User: The target is a MarR family DNA-binding transcriptional regulator from Thalassospira.

Target sequence: MKSEKSEFDLHRFLPFLMHHASEKVSLGFRDIYRDRYRMTRSEWRVLATLGQYGALTATEIVTHTGLHKTKVSRAVFSIEQRRWLRRAQNENDRRVHRLELTSQGQSAFQSLCEAGVAYDKKVRDFLGDADFKRLSDLLTKLNDL

Starting minibinder: MSVLGAIIALIILIYEMYLVLMDAIEKGSGNYEEEFNRVFEKARSVYLSLQEEAARTGDKKLKRTTDKLGRIAYRIVTQLNEYHKKLQN

The two are predicted to dock like this:
């Protein structure tokens, strides 16, 4: 019994742990915007980008979100059908449209931002402030790997 | 292209979107998303041109027709999103 094999345990392997934890945390917030507004993840990301940066072209939304242009195109169409965004009026070049949130879209964005703050606090309360801070610092440090 | 021609083209493209979705559901394959996106982009282009024409001319009947067709397309996109959600469960 002199040779000990590697004690590889998939459930202790860091990429697996991080994937599971990320999935759990992300699903909790996804359930909020899905249940409240029947939004997809792509729609939420486009909504939030317009709420954060103001009026943008579709190309700028692609750049900010990193989503494929077809996902942006579908998300923009769906958000527009909700009357939550509009195309800018009176452009001299009608091939280039700036997209911006309507007052209804801004209200939905603000509602989800408030839910996001509450959700983040719920996670922080679950872990405790010290552990949450330590985790956040360690995750940030991992970005330098 | 004439306004009437564009309306007919949009109706045909929306119907093609529906057929792609129904075929995906029937076969249980997730490999139809690229075809759906291709047809969707064509439909969206025609839809936007009709919206611009209605705004330019003030044609209320064209606006109502274009809006109704947009709502039908939106239902199909929503059904695609629900189908993808079921595949993930």
């Amino acid at each position: 019994m002199k040779s000990e094999k590697s004690e590889f345990d998939l459930h202790r392997f860091l990429p697996f742990l991080m994937h599971h934890a990320s999935e759990k945390v992300s699903l909790g917030f996804r359930d909020i915007y899905r249940d409240r507004y029947r939004m997809t993840r792509s729609e939420w990301r486009v909504l939030a980008t317009l709420g954060q940066y103001g009026a943008l072209t579709a190309t700028e939304i692609v750049t900010h979100t990193g989503l494929h242009k077809t996902k942006v195109s579908r998300a923009v169409f769906s958000i527009e059908q909700r009357r939550w965004l509009r195309r800018a009026q009176n452009e001299n070049d009608r091939r280039v449209h700036r997209l911006e949130l309507t007052s209804q879209g801004q209200s939905a964005f603000q509602s989800l931002c408030e839910a996001g703050v509450a959700y983040d606090k719920k996670v922080r309360d679950f872990l405790g402030d010290a552990d949450f801070k330590r985790l956040s610092d360690l995750l940030t440090k991992l970005n330098d790997l | 292209m004439s306004v009437l021609g564009a309306i007919i083209a949009l109706i045909i493209l929306i119907y093609e979107m529906y057929l792609v979705l129904m075929d995906a559901i029937e076969k249980g394959s997730g490999n139809y998303e690229e075809e759906f996106n291709r047809v969707f982009e064509k439909a969206r282009s025609v839809y936007l041109s009709l919206q611009e024409e209605a705004a330019r001319t003030g044609d209320k009947k064209l606006k109502r027709t274009t809006d109704k067709l947009g709502r039908i397309a939106y239902r199909i996109v929503t059904q695609l999103n629900e189908y993808h959600k079921k595949l993930q469960n």

All structures and binding outcomes here are predictions from a computer model of the interface, not measurements.

What is your best estimate: does the binder replacement A73Y strengthen, weaken or preserve binding?

Model: It weakens binding, by this estimate. A small alanine in binder helix 3 becomes a bulky tyrosine. Neither version has a reliable placement on the target, so contacts cannot explain the loss. The starting design remains the reference, the best so far.

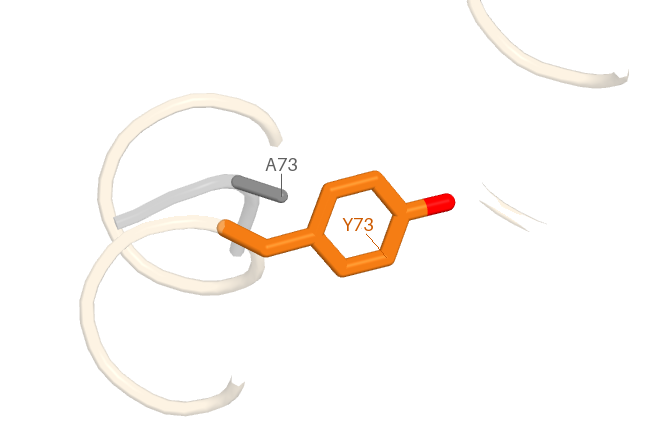
A73Y, with the old binder overlaid on the new pose and no target residue near enough to draw; close-ups show old side chains in gray, new ones in orange and target residues in blue. Throughout, dashed lines are the polar contacts of just the one model drawn; only those that persist from model to model count as bonds in the text.

User: Would R71I be worth keeping for binding purposes?

Model: No, predicted binding declines. This mutant trades a charged arginine in helix 3 for a branched hydrocarbon, but its contacts are uncertain both before and after.

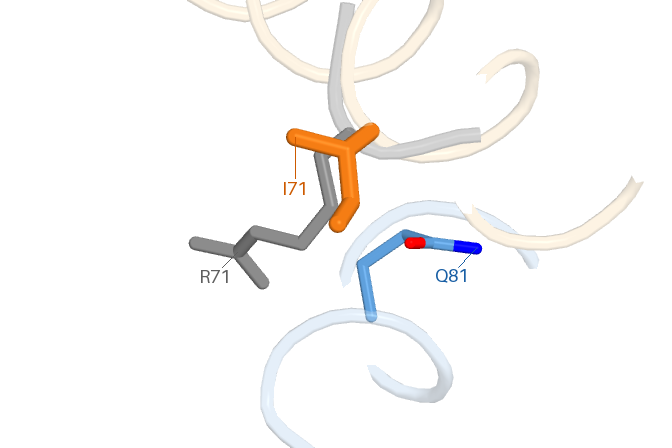
R71I, shown with target Q81.

User: Does E82R/Q88S help or hurt?

Model: Neither, in the prediction. Reversing a charge and shortening a polar side chain near the end of helix 3 leaves the binding arrangement unresolved. The reference stays.

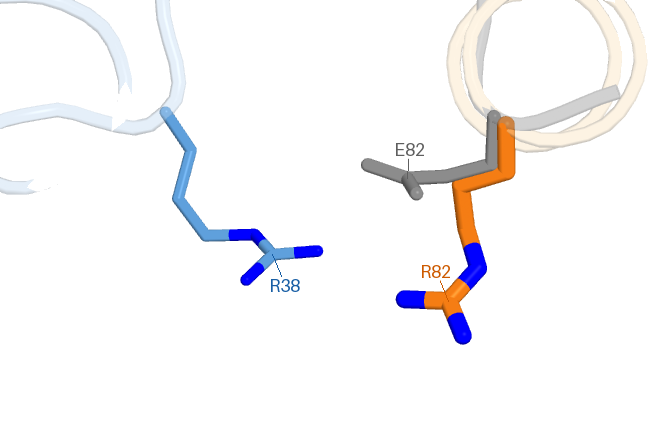
E82R, shown with target R38.

User: Is E82K alone favourable or unfavourable?

Model: Neither; it looks neutral in the model and is not kept. With no settled placement, this second charge reversal says little about what a docked binder would prefer here.

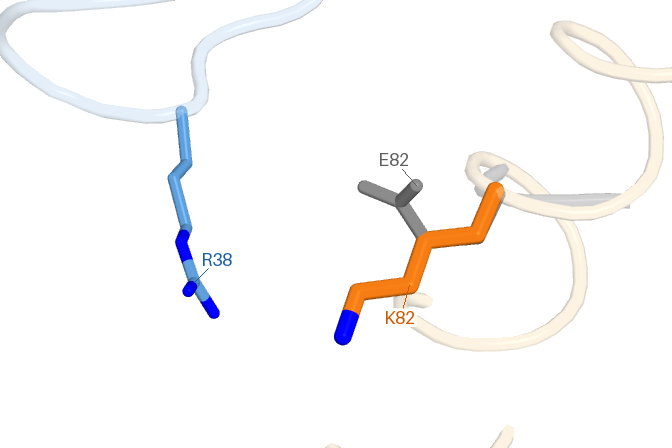
E82K, shown with target R38.

User: What is your verdict on F40Y: a help, a hindrance or neither?

Model: A predicted hindrance. The replacement adds a hydroxyl to an aromatic ring in helix 2. Burying an unpaired hydroxyl can be costly, though no dependable complex supports that explanation here.

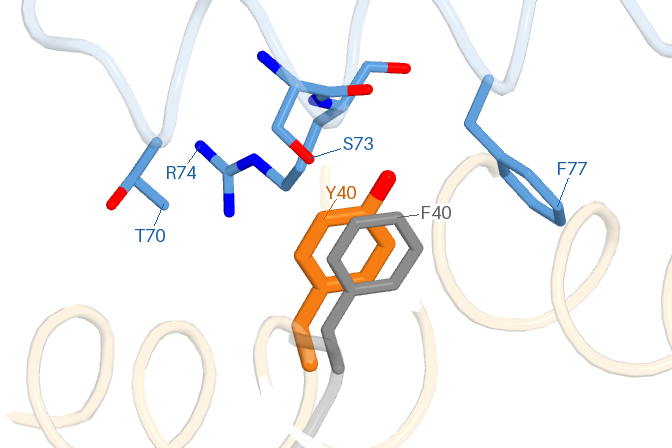
F40Y, shown with target T70, S73, R74 and F77.

User: Is binding lower or higher after R71N?

Model: Lower, as computed. Polar asparagine, like isoleucine, falls short of arginine in this background. Lost length or charge might matter, but the contacts remain unknown.

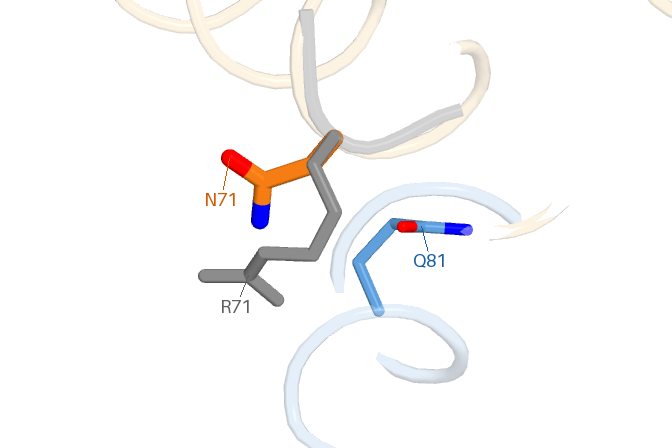
R71N, shown with target Q81.

User: Does F40S strengthen, weaken or preserve binding?

Model: It is expected to weaken it. Serine removes the ring altogether. Both replacements at binder position 40 are more polar and fare worse, suggesting a need for hydrophobic character, although neither docks convincingly.

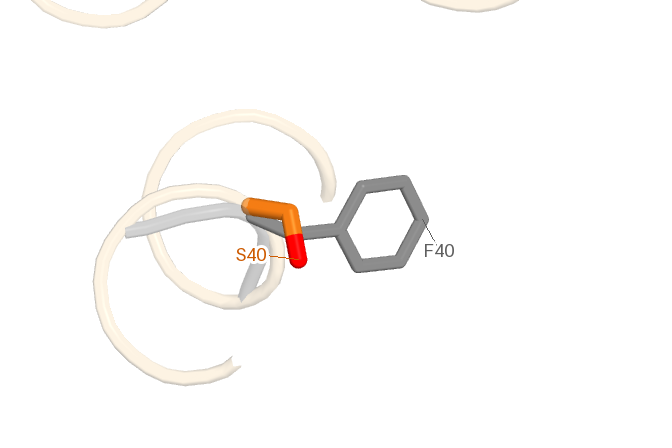
F40S, with the old binder overlaid on the new pose and no target residue near enough to draw.

User: If E33W were adopted, would it be worth keeping?

Model: No, modelled binding declines. A large aromatic replaces an acid in helix 2, and the placement is still too uncertain to supply a reason. The starting design is still the reference.

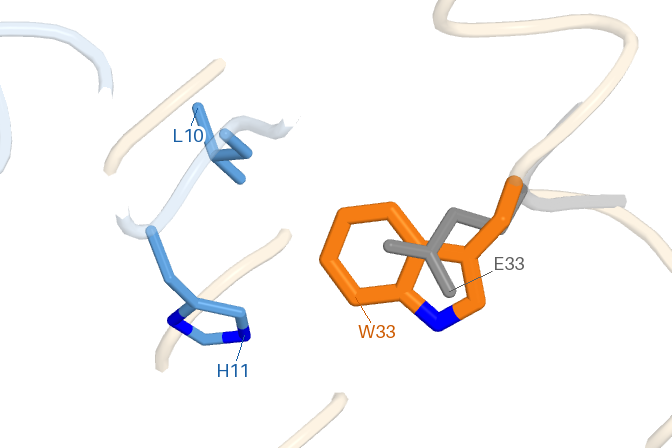
E33W, with the old binder overlaid on the new pose, shown with target L10 and H11.

User: Does R44Y help or hurt?

Model: It helps greatly in the prediction, and the binder now takes a well-defined position. Y44 in helix 2 rests against target S73 and F77 and hydrogen-bonds to target R87. Tyrosine plausibly supplies a flat packing surface while removing a positive charge that would face an arginine-rich site. This mutant becomes the reference.

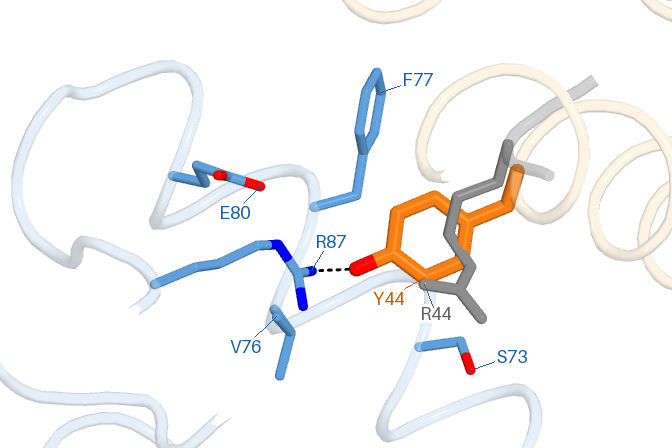
R44Y, shown with target S73, V76, F77, E80 and R87.

User: Is K85E favourable or unfavourable on that background?

Model: Favourable, the model predicts. Binder K85 in helix 3 sits near target R34 and R38, all positively charged. Glutamate instead lies against R34 and forms a salt bridge with it, so the gain probably comes from turning repulsion into attraction. K85E joins R44Y in the reference.

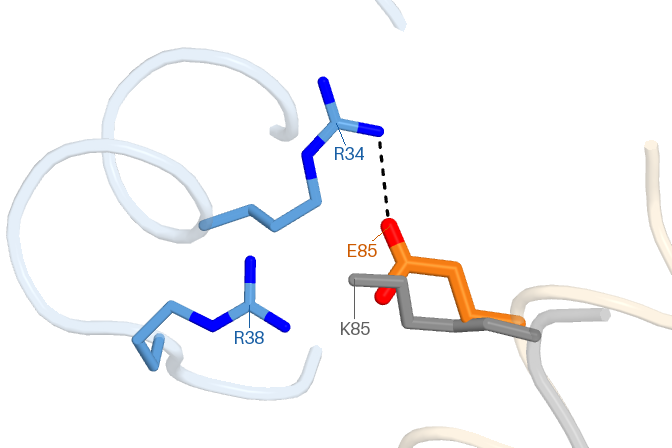
K85E, shown with target R34 and R38.

User: Is E52D/L80E a help, a hindrance or neither?

Model: A help, by the prediction. In helix 2, binder E52 leans on target H97, whereas the shorter D52 forms a salt bridge with target R87. In helix 3, binder L80 only grazes target R74, whereas glutamate pairs with its charge.

The surroundings shift too. Binder F36 comes against target R74, binder E33 loses its salt bridge to that arginine, and binder E41 and Y44 lose hydrogen bonds to target S73 and R87, respectively. The new pairings may outweigh those losses, but neither replacement can be credited alone. Both enter the reference.

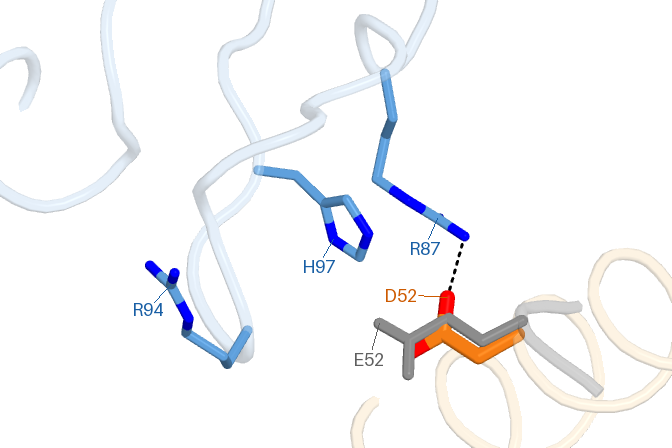
E52D, shown with target R87, R94 and H97.

User: Is binding lower or higher after V77E?

Model: Neither; predicted binding is essentially the same. This helix 3 position exchanges packing against target F77 for contact and a salt bridge with target R74. At target R87, binder Y44 regains its hydrogen bond while binder D52 loses its bridge. The exchanges seem to cancel, and valine stays.

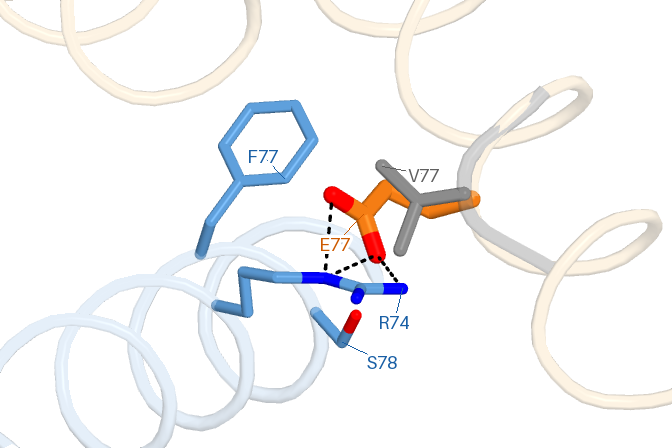
V77E, shown with target R74, F77 and S78.

User: Does E33L/E41L strengthen, weaken or preserve binding?

Model: It preserves it, by this estimate. Binder E33 has no consistent partner, and leucine there only brushes target R74. Binder L41 keeps glutamate's packing against target T70 without the hydrogen bond. Neither helix 2 acid appears essential, but the reference is unchanged.

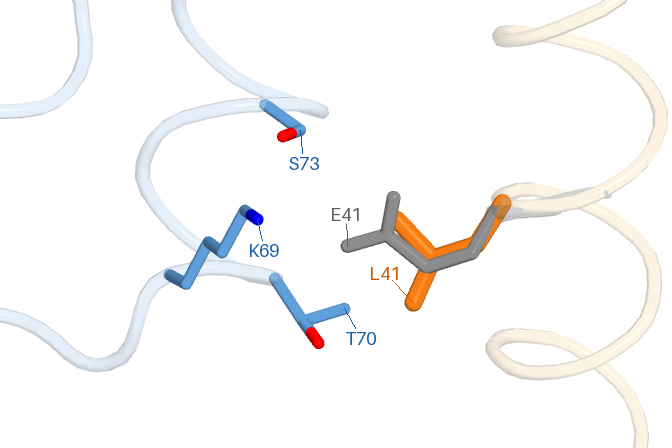
E41L, shown with target K69, T70 and S73.

User: Would R71H be worth adopting?

Model: Not especially; computed binding barely changes. Binder R71 hydrogen-bonds to the backbone of target Q81, while histidine hardly reaches that residue. Target R87 again switches from binder D52 to Y44. Arginine stays, though its hydrogen bond seems dispensable in this background.

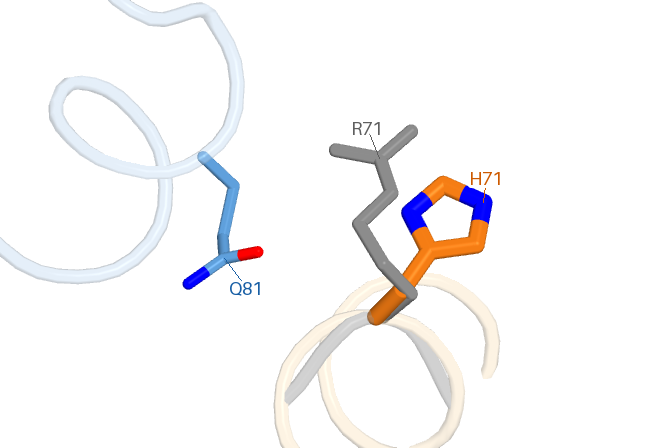
R71H, shown with target Q81.

User: Does E41L/R71K help or hurt?

Model: Neither, as modelled. Binder L41 still rests on target T70, and binder K71 sits near the like charge of target R83. The hydrogen bonds both original residues made are gone, again suggesting that they add little. The pair is not carried forward.

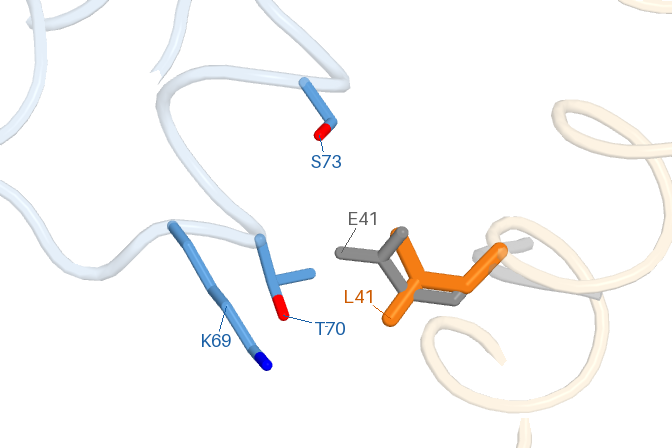
E41L, shown with target K69, T70 and S73.

User: Is N37Q/E80R favourable or unfavourable?

Model: Strongly unfavourable, in the prediction. In helix 2, binder Q37 keeps asparagine's packing on target T70 and hydrogen bond to target R74, adding a bond to the T70 backbone. Binder R80, however, puts a positive charge beside target R74 where a salt bridge was.

Binder E33 pairs with R74 again, but binder F36 loses its packing there, binder E41 its hydrogen bond to T70, and binder D52 its bridge to target R87. The charge reversal is the likelier cause, though this mutant does not isolate it. The reference stands.

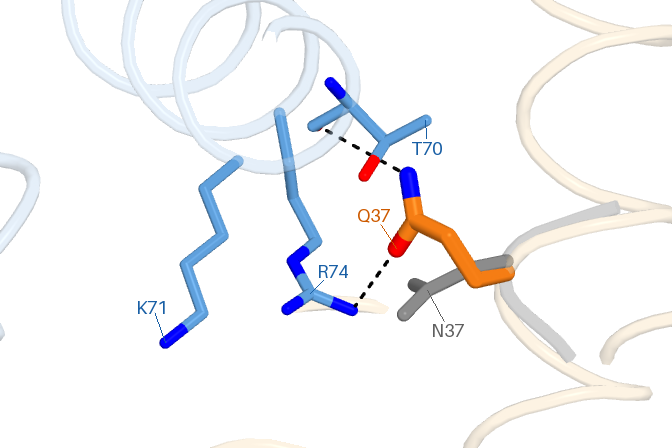
N37Q, shown with target T70, K71 and R74.

User: What is your verdict on E41P/Y74T?

Model: A large hindrance to predicted binding. Binder Y74 in helix 3 spans target F77, S78 and Q81, while threonine reaches only Q81. Binder P41 scarcely meets target T70, losing glutamate's hydrogen bond, and may distort helix 2. Binder R71 also lets go of the target Q81 backbone, and target R87 trades binder D52 for Y44. Lost packing and helix strain could both contribute, and neither replacement is kept.

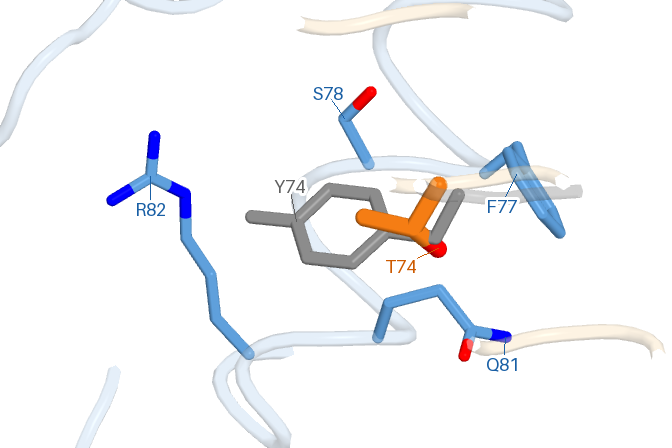
Y74T, shown with target F77, S78, Q81 and R82.

User: Is binding lower or higher after E41Y/Y44K?

Model: Lower, as computed. Binder Y41 lies against target T70 and S73 and hydrogen-bonds to the backbone of target K69 and T70. Binder K44 still touches target F77 and hydrogen-bonds to target S73, where tyrosine packed. Binder Q51 gains a bond to target R87.

These added bonds do not explain the decline. Both lysine and arginine at position 44 accompany poorer results than tyrosine, which suggests a preference for a neutral ring, but E41Y may share the blame. The reference holds.

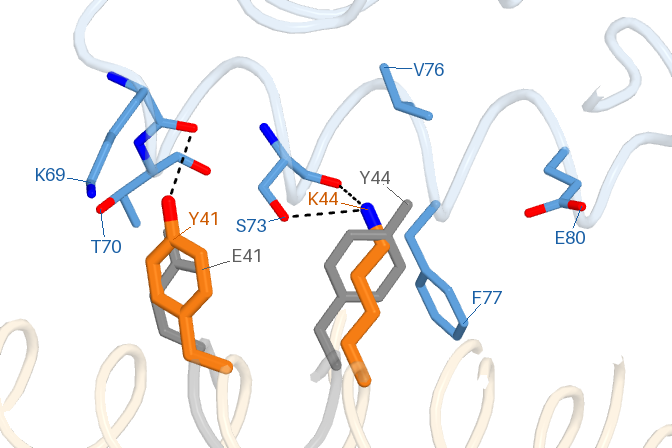
E41Y/Y44K, shown with target K69, T70, S73, V76, F77 and E80.

User: Does V39I strengthen, weaken or preserve binding?

Model: It preserves it, by this estimate. Neither valine nor the slightly larger isoleucine at this helix 2 position keeps contact with the target, which probably explains the indifference. Valine stays.

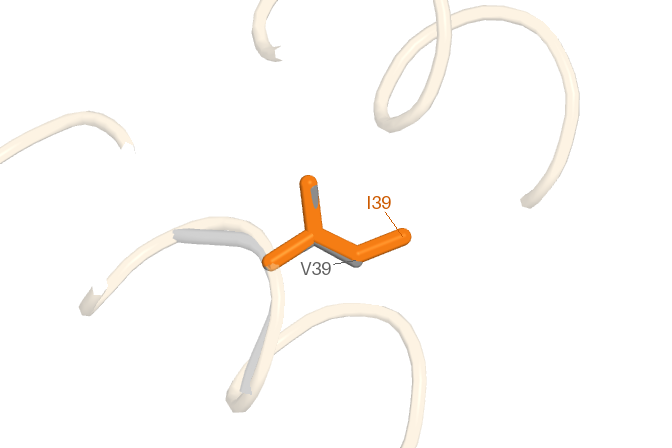
V39I, with no target residue near enough to draw.

User: Which design ranks best overall?

Model: The R44Y/E52D/L80E/K85E mutant. It is predicted to bind far better than the starting design, and its interface is modelled with confidence.

Its sequence: MSVLGAIIALIILIYEMYLVLMDAIEKGSGNYEEEFNRVFEKAYSVYLSLQDEAARTGDKKLKRTTDKLGRIAYRIVTQENEYHEKLQN

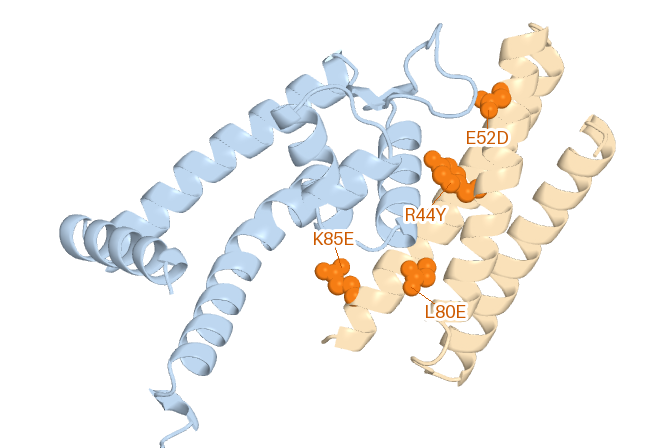
The whole final complex, with the target in pale blue, the binder in pale orange and the side chains that differ from the start as orange spheres.

User: What does this target want from a binder?

Model: The predictions favour an aromatic core around target F77, bordered by acids facing the target's arginines. Binder F40, Y44 and Y47 in helix 2 and A73, Y74 and V77 in helix 3 all gather on F77. Tyrosine at 44 has the clearest support, since it alone produces a large predicted gain.

Around that core, binder E85 pairs with target R34, binder E80 with target R74, binder D52 with target R87 and binder E82 with target R38. The benefit of E85 is isolated, that of D52 and E80 is seen only jointly, and that of E82 is unproven. Binder F36 also packs against target R74, while the amides of binder N37 and N81 hydrogen-bond to it.

The predictions argue against positive charge at binder positions 44 and 85, and probably 80. Proline at 41 combined with a small residue at 74 is very costly. In the starting background, a more polar residue at 40, tyrosine at 73, tryptophan at 33, and isoleucine or asparagine at 71 all fare worse. Once the interface is established, positions 33, 39, 41, 71 and 77 tolerate some change without gain, and extra hydrogen bonds alone do not guarantee better predicted binding.